# Fitting a nanobody to a surface of strands, rings and charges

An exposed protein sheet poses a mixed chemical problem. Its oily side chains favor burial, while its charges and free backbone groups need new partners if a binder displaces their water. The site here has all of these, spread over strands, loops and a short stretch of helix. It belongs to an NADH:ubiquinone oxidoreductase intermediate-associated protein 30 domain-containing protein from flowering plants (Mesangiospermae).

Target sequence: MQFDGFIDLEAYDTIALRIKGDGRCYISTIYTENWVNSPGQMEDNSWQSFVFVPKDNWYIAKIPLDHYLPTWRGNVIEAKLEMNPSRILGMSLSVNADGGVPGANSGPGDFKLEIDWIKALRTQ

Starting nanobody: QVQLQESGGGLVQPGGSLRLSCAASGSISRAQQVGWYRQPPGKQREWVATIDIFGDIAYADSVKGRFAISRDNAKNTVYLQMNDLKPEDTAVYYCNALYRRSESWGQGTQVTVSS

The predicted pose of the binder on its target:
């Protein structure tokens, strides 16, 4: 999901999602303003955290914003970077591509996820 | 990667109680959540209970009111108190810890509820 302009979450510290799914572990991604200004390269900052999604049960997953790790092409960047919560461009949930277990008929192609709401919280 | 080891499983009659423990080789206070899952014979693994980093607890509908999850951050241990056990609670019980980009599972402990 991409937003028109920036979403400002500076007043908040946590993302909460009410979700019901298939028991897979998903990846929550937050996209922020692109801040790499190298000639010939355009890279968005992405920040990722795992999210557990229980099978057939509505569950409220809460992810502290400071638990999101900076990533590039699926790899954690070891730089000590902090997300700017006032410059959020978009959010997504994705299936972990390596989450296919041996013997599963569904593999990485089949999944089921229901989202009731996504909210920002201040927990202090 | 944190290692998890469950203990406390066994054979119990219906209506009985068991307390499961999950010892972690590292900090569980920094996990986004810790919890218990179970795999009944011939069935897929299913969620039982979680405690998140904020201390909030959630249970699957099938165990609410009968099971209680707790943790001791100083001992890096998660507990599952199981009361009023039923034959359908028979399963291998697994401890799980979810960190920012890593996930740990224990090897499981068998719980059998049989008359």
């Amino acid at each position: 999901m991409q937003f028109d302009g920036f979403i400002d979450l500076e007043a908040y510290d946590t993302i909460a999602l009410r979700i019901k799914g298939d028991g897979r572990c998903y990846i929550s991604t937050i996209y922020t303003e692109n801040w790499v200004n190298s000639p010939g390269q355009m890279e968005d900052n992405s920040w990722q955290s795992f999210v557990f999604v229980p099978k057939d049960n509505w569950y409220i997953a809460k992810i502290p914003l400071d638990h999101y790790l900076p990533t590039w092409r699926g790899n954690v960047i070891e730089a000590k970077l902090e997300m700017n919560p006032s410059r959020i461009l978009g959010m997504s949930l994705s299936v972990n591509a390596d989450g296919g277990v041996p013997g599963a008929n569904s593999g990485p192609g089949d999944f089921k996820l229901e989202i009731d709401w996504i909210k920002a919280l201040r927990t202090q | 990667q944190v290692q998890l080891q469950e203990s406390g499983g066994g054979l119990v009659q219906p209506g009985g109680s068991l307390r499961l423990s999950c010892a972690a080789s590292g900090s569980i206070s920094r996990a986004q959540q810790v919890g218990w899952y179970r795999q009944p014979p011939g069935k897929q693994r299913e969620w039982v209970a979680t405690i998140d980093i904020f201390g909030d607890i959630a249970y699957a509908d099938s165990v609410k009111g009968r099971f209680a999850i707790s943790r001791d951050n100083a001992k890096n241990t998660v507990y599952l108190q199981m009361n009023d056990l039923k034959p359908e609670d028979t399963a291998v019980y697994y401890c799980n810890a979810l960190y920012r980009r890593s996930e740990s599972w224990g090897q499981g402990t068998q719980v059998t509820v049989s008359s």

Every structure and outcome below is a computational prediction, not a laboratory measurement. Numbering runs sequentially along each chain, without an antibody scheme. Each round mutates the running best nanobody, mostly within its binding loops, CDR1 to CDR3.

## 1. F54→I + D56→H

Modelling F54→I + D56→H suggests poorer binding than the starting design. In CDR2, F54 rests against target T14, K62, P64 and T123, while D56 forms a salt bridge with that same lysine. Isoleucine offers less surface, and histidine lacks the negative charge. The variant has no reliable pose, so either loss could be responsible.

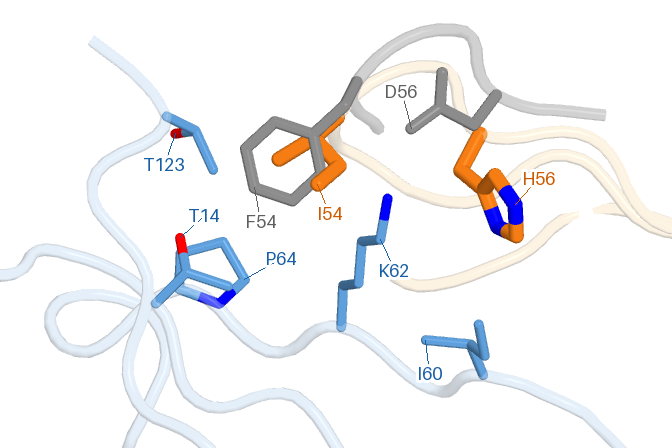
F54→I + D56→H near target T14, K62, P64 and T123, with old side chains gray, new ones orange and target residues blue. These views use one predicted model apiece and draw its polar contacts as dashes; some don't hold up in repeat predictions, and the text doesn't count them.

## 2. F54→S + D56→E + R101→S

For F54→S + D56→E + R101→S, the predicted change in binding is a decrease. Glutamate keeps the charge at 56, but the serines remove both the F54 ring and a CDR3 arginine that reaches target Q48, F50, L69 and V76. Lost packing is a plausible cause, though the new arrangement is too uncertain to inspect.

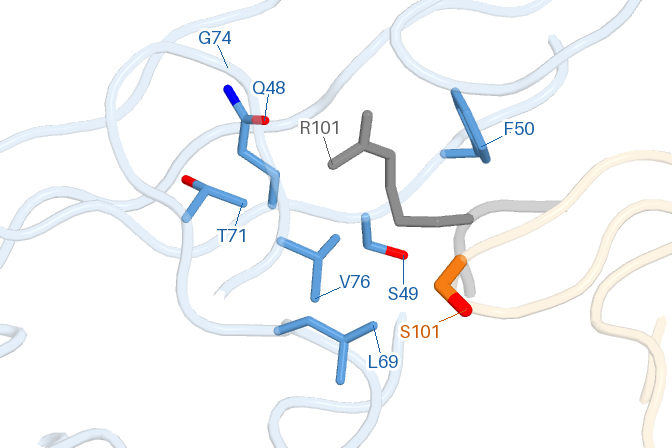
R101→S beside target Q48, F50, L69 and V76.

## 3. R101→L + S102→Y

With R101→L + S102→Y on the binder, predicted binding goes up, and both mutations carry forward. L101 gives up arginine's hydrogen bond to target Q48 but nestles against target Q48, S49, F50 and L69. A compact hydrocarbon may suit this partly oily patch. Y102, like the serine before it, only grazes target F50, although its contribution cannot be separated out.

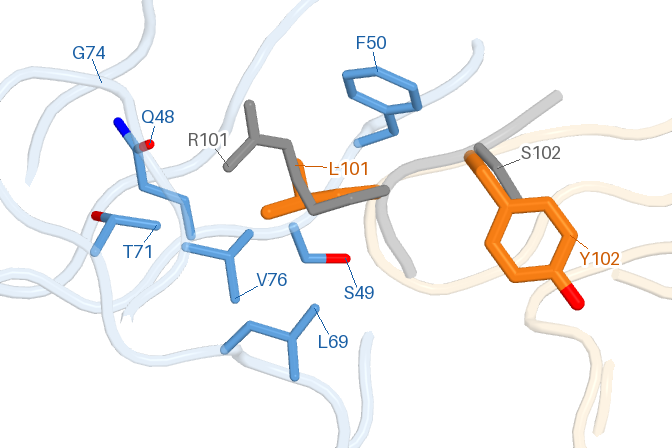
R101→L + S102→Y with target Q48, S49, F50 and L69.

## 4. Q32→V + D56→N + R100→H

The Q32→V + D56→N + R100→H variant is predicted to bind far less strongly than the running best. Binder Q32 hydrogen-bonds to target S49 and F50, and R100 reaches the backbone of target D66 and H67. Valine has no polar tip, histidine has less reach, and asparagine cannot replace D56's salt bridge. No dependable pose emerges to distinguish these possible costs.

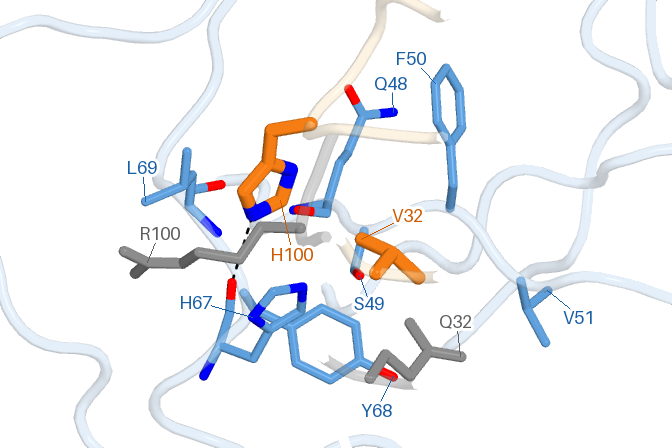
Q32→V + R100→H around target S49, F50, H67 and L69.

## 5. Q32→T + R100→K

After Q32→T + R100→K, predicted affinity is reduced. T32 bonds to target H67 in place of S49 and F50. K100 still reaches the backbone of target D66, but loses hydrogen bonds to target S49, F50 and H67. Preserving polarity and charge apparently does not preserve the hold on this strand.

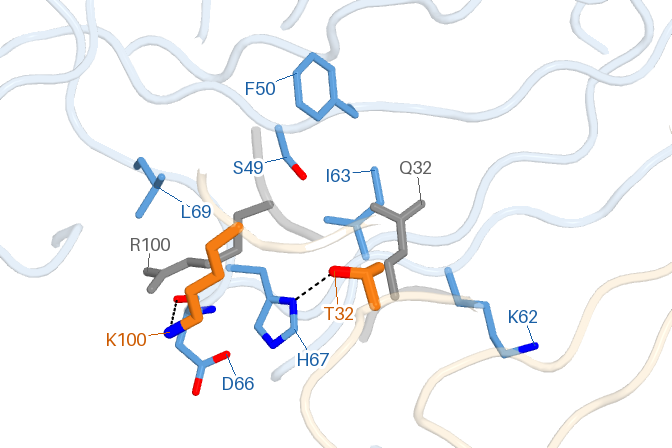
Q32→T + R100→K among target S49, F50, D66 and H67.

## 6. L101→A

Introduce L101→A and predicted binding declines. Alanine merely brushes target F50 and L69, leaving most of leucine's patch uncovered. Neighboring binder R100 also loses its backbone hydrogen bond with target F50, suggesting that leucine helps seat the loop.

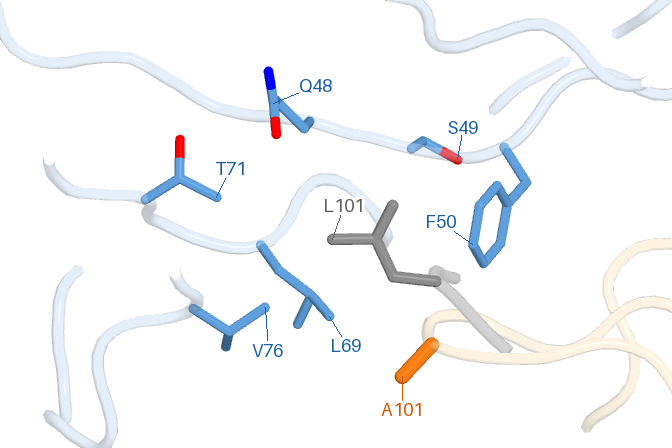
L101→A facing target Q48, S49, F50 and L69.

## 7. L101→F

Modelling L101→F points to poorer binding. Despite its size, phenylalanine retains only target L69 from leucine's partners, and the backbone bond between binder R100 and target F50 disappears again. Shape seems to matter as well as oiliness.

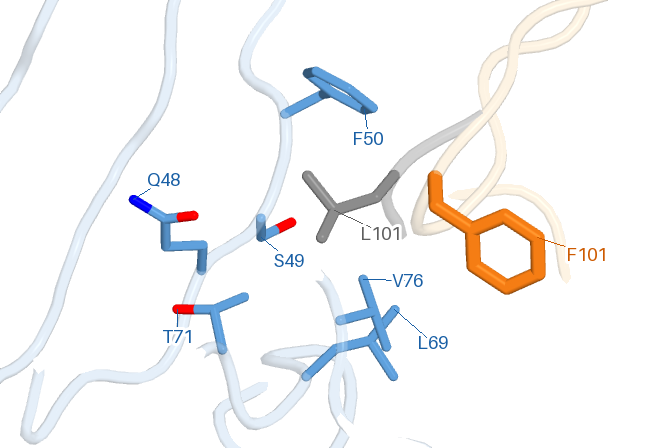
L101→F alongside target Q48, S49, F50 and L69.

## 8. A31→K

For A31→K, the computed change in binding is an increase, and the lysine joins the running best. Alanine at this CDR1 position has no steady partner, whereas lysine forms a salt bridge with D66 on the target helix.

That charge pairing probably helps, though the wider interface shifts too. Binder D61, Y99 and Y102 gain contacts with target N57, H67 and L69, respectively. Among the losses is the hydrogen bond from binder Q32 to target S49.

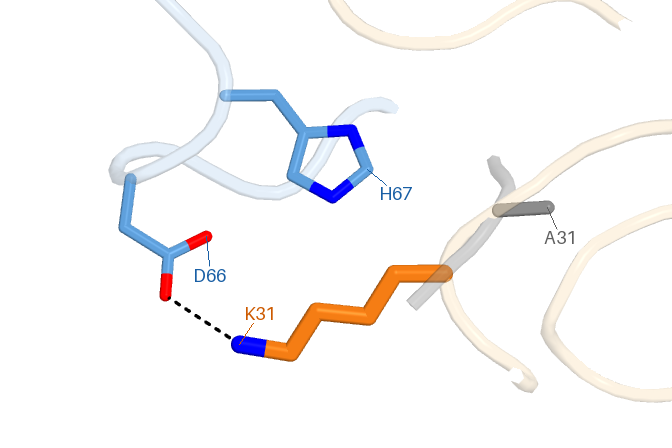
A31→K next to target D66 and H67.

## 9. Q33→R + L101→F

With Q33→R + L101→F on the binder, predicted binding goes down. R33 leans on target F52, which glutamine only skims, and F101 spreads out to target I27, T71 and V76 while leaving L69. Meanwhile, binder D52 loses its salt bridge to target K62. The added packing may come at the expense of fit elsewhere.

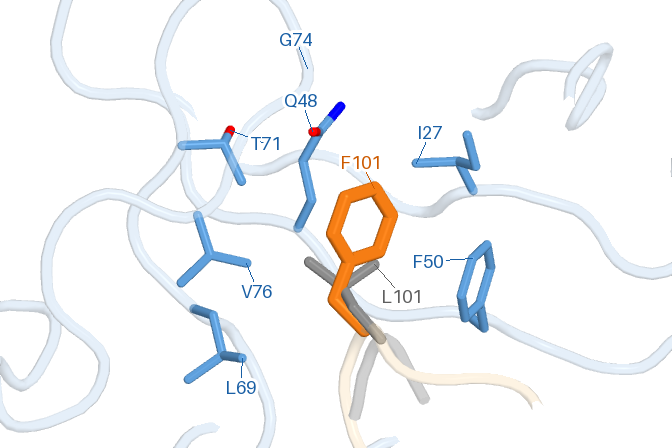
L101→F amid target I27, F50, L69, T71 and V76.

## 10. R100→P

The R100→P variant is expected to bind less strongly than the running best. Proline keeps the backbone bond with target F50 and still lies against target H67 and L69. It cannot donate arginine's hydrogen bond to the backbone of target D66, however, and binder Y99 and Y102 lose their packing. Both effects may contribute.

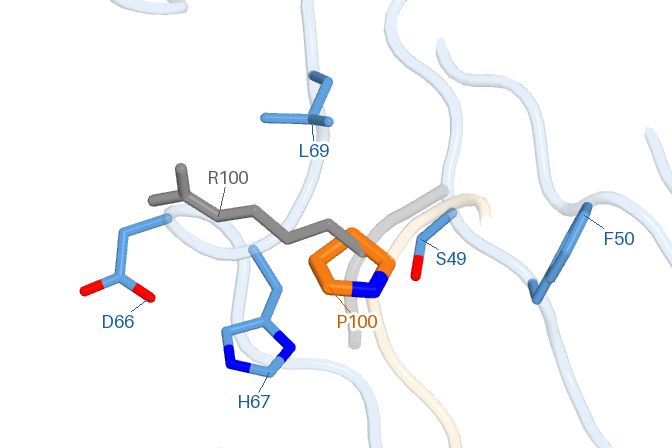
R100→P with target F50, D66, H67 and L69.

## 11. I57→E

After I57→E, predicted affinity is essentially unchanged, and the mutation is not kept. Neither side chain at this CDR2 position steadily touches the target, which probably explains why a new charge matters so little.

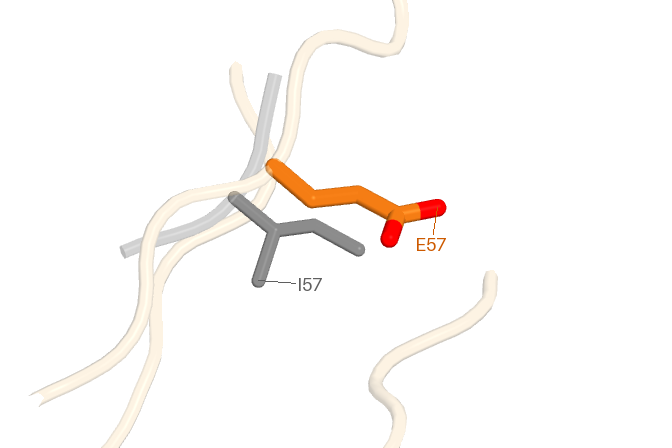
I57→E, with no target residue close enough to draw.

## 12. I28→T + I53→L + I57→E

Introduce I28→T + I53→L + I57→E and predicted binding improves, so all three carry forward. L53 keeps isoleucine's contact with target P64 and adds H67, perhaps because leucine branches farther from the backbone. Binder positions 28 and 57 have no stable contacts before or after. Leucine offers the most visible explanation, but it is never tested alone.

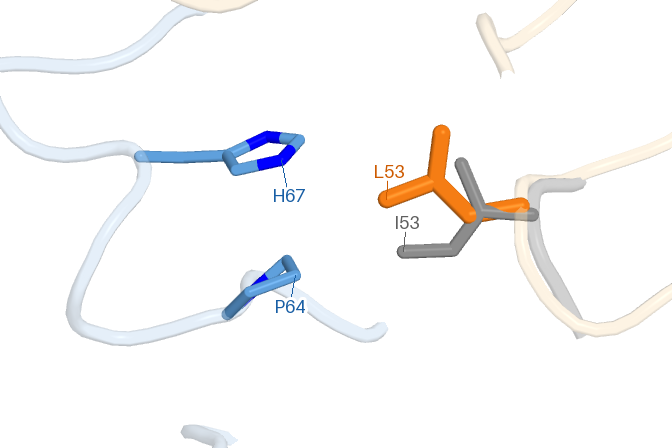
I53→L beside target P64 and H67.

## 13. D56→W + L101→T + E103→N

Modelling D56→W + L101→T + E103→N suggests much poorer binding. W56 lies against target K62 but cannot pair with its charge. The smaller, more polar T101 retains only target F50 from leucine's patch. N103 makes firmer contact with that ring than glutamate does, apparently without making up for the losses.

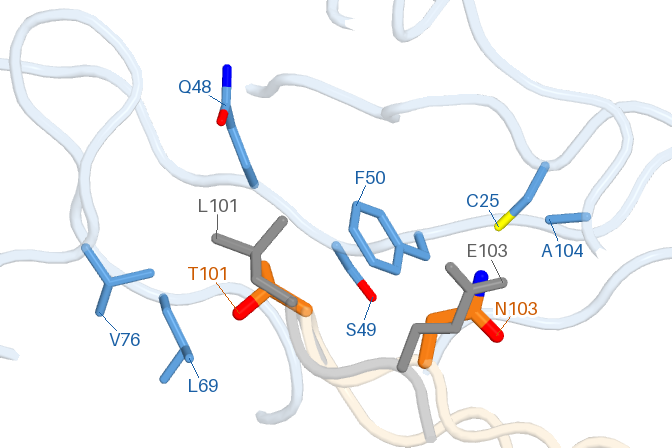
L101→T + E103→N near target Q48, S49, F50 and L69.

## 14. Y59→K

For Y59→K, the predicted change in binding is negligible, and the running best stays. This binder position has no consistent partner with either side chain. Binder L53 loses touch with target H67 at no evident cost, a reason for caution in crediting that contact for round 12.

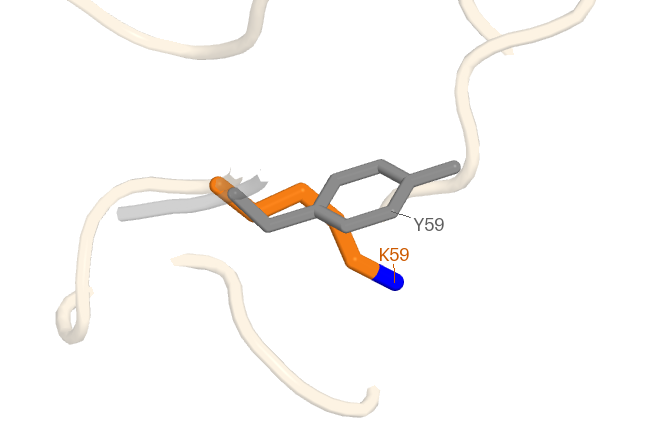
Binder Y59→K, with no target residue in drawing range.

## 15. D56→S + Y102→P

With D56→S + Y102→P on the binder, predicted binding falls steeply. Serine removes a charge that pairs with target K62. Proline removes the ring resting on target L69 and may also distort CDR3. These remain inferences, since the variant cannot be placed with confidence.

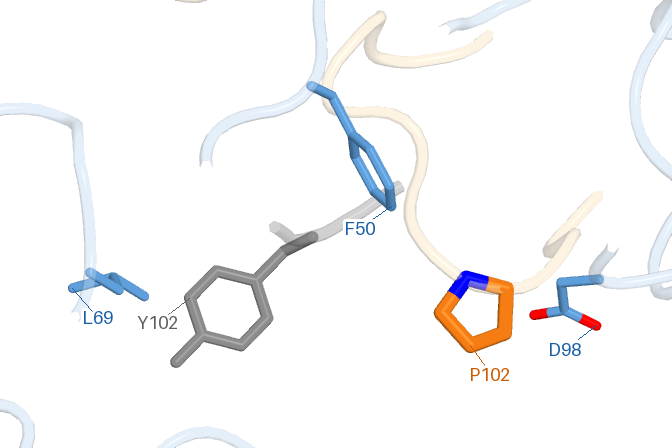
Y102→P, laid onto the earlier design's pose, near target F50, L69 and D98.

## 16. Q32→W + Y59→K

The Q32→W + Y59→K variant is predicted to bind about as strongly as the running best, and is not adopted. Neither position steadily engages the target before or after. Binder Q32 has already lost its early hydrogen bonds, which may be why tryptophan is tolerated here.

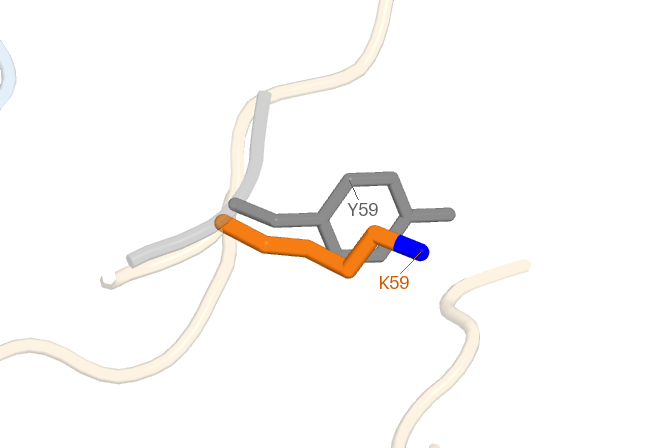
The binder's Y59→K mutation, with no target residue near enough to show.

## The resulting design

The overall best comes from round 12 and carries I28→T + A31→K + I53→L + I57→E + R101→L + S102→Y. It has a confidently modelled interface and is predicted to bind far better than the start.

Final sequence: QVQLQESGGGLVQPGGSLRLSCAASGSTSRKQQVGWYRQPPGKQREWVATIDLFGDEAYADSVKGRFAISRDNAKNTVYLQMNDLKPEDTAVYYCNALYRLYESWGQGTQVTVSS

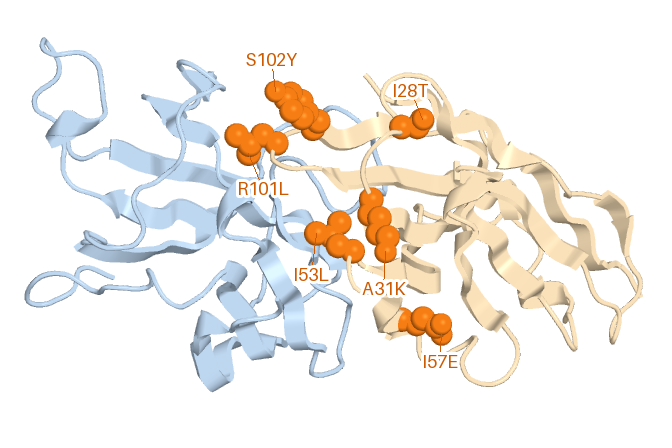
The final complex, with the target pale blue, the binder pale orange and side chains that differ from the start as orange spheres.

## What this target wants

In CDR3, the predictions favor arginine at 100, linking the backbones of target F50 and D66, and leucine at 101, covering target Q48, S49, F50 and L69. Flanking binder tyrosines 99 and 102 rest on target H67 and L69, while framework W47 and W105 cover further nonpolar surface.

In CDR2, they favor aspartates at 52 and 56 around target K62, with leucine at 53 and phenylalanine at 54 packing nearby. Every variant that replaces D56 fares worse, although each carries other mutations. In CDR1, lysine at 31 is favored, even though its salt bridge to target D66 is not among the final model's contacts.

The predictions argue against shrinking L101 or making it phenylalanine, replacing R100, or stripping the acids and ring from around target K62. Binder positions 57 and 59, which lack steady contacts, appear to tolerate a new charge.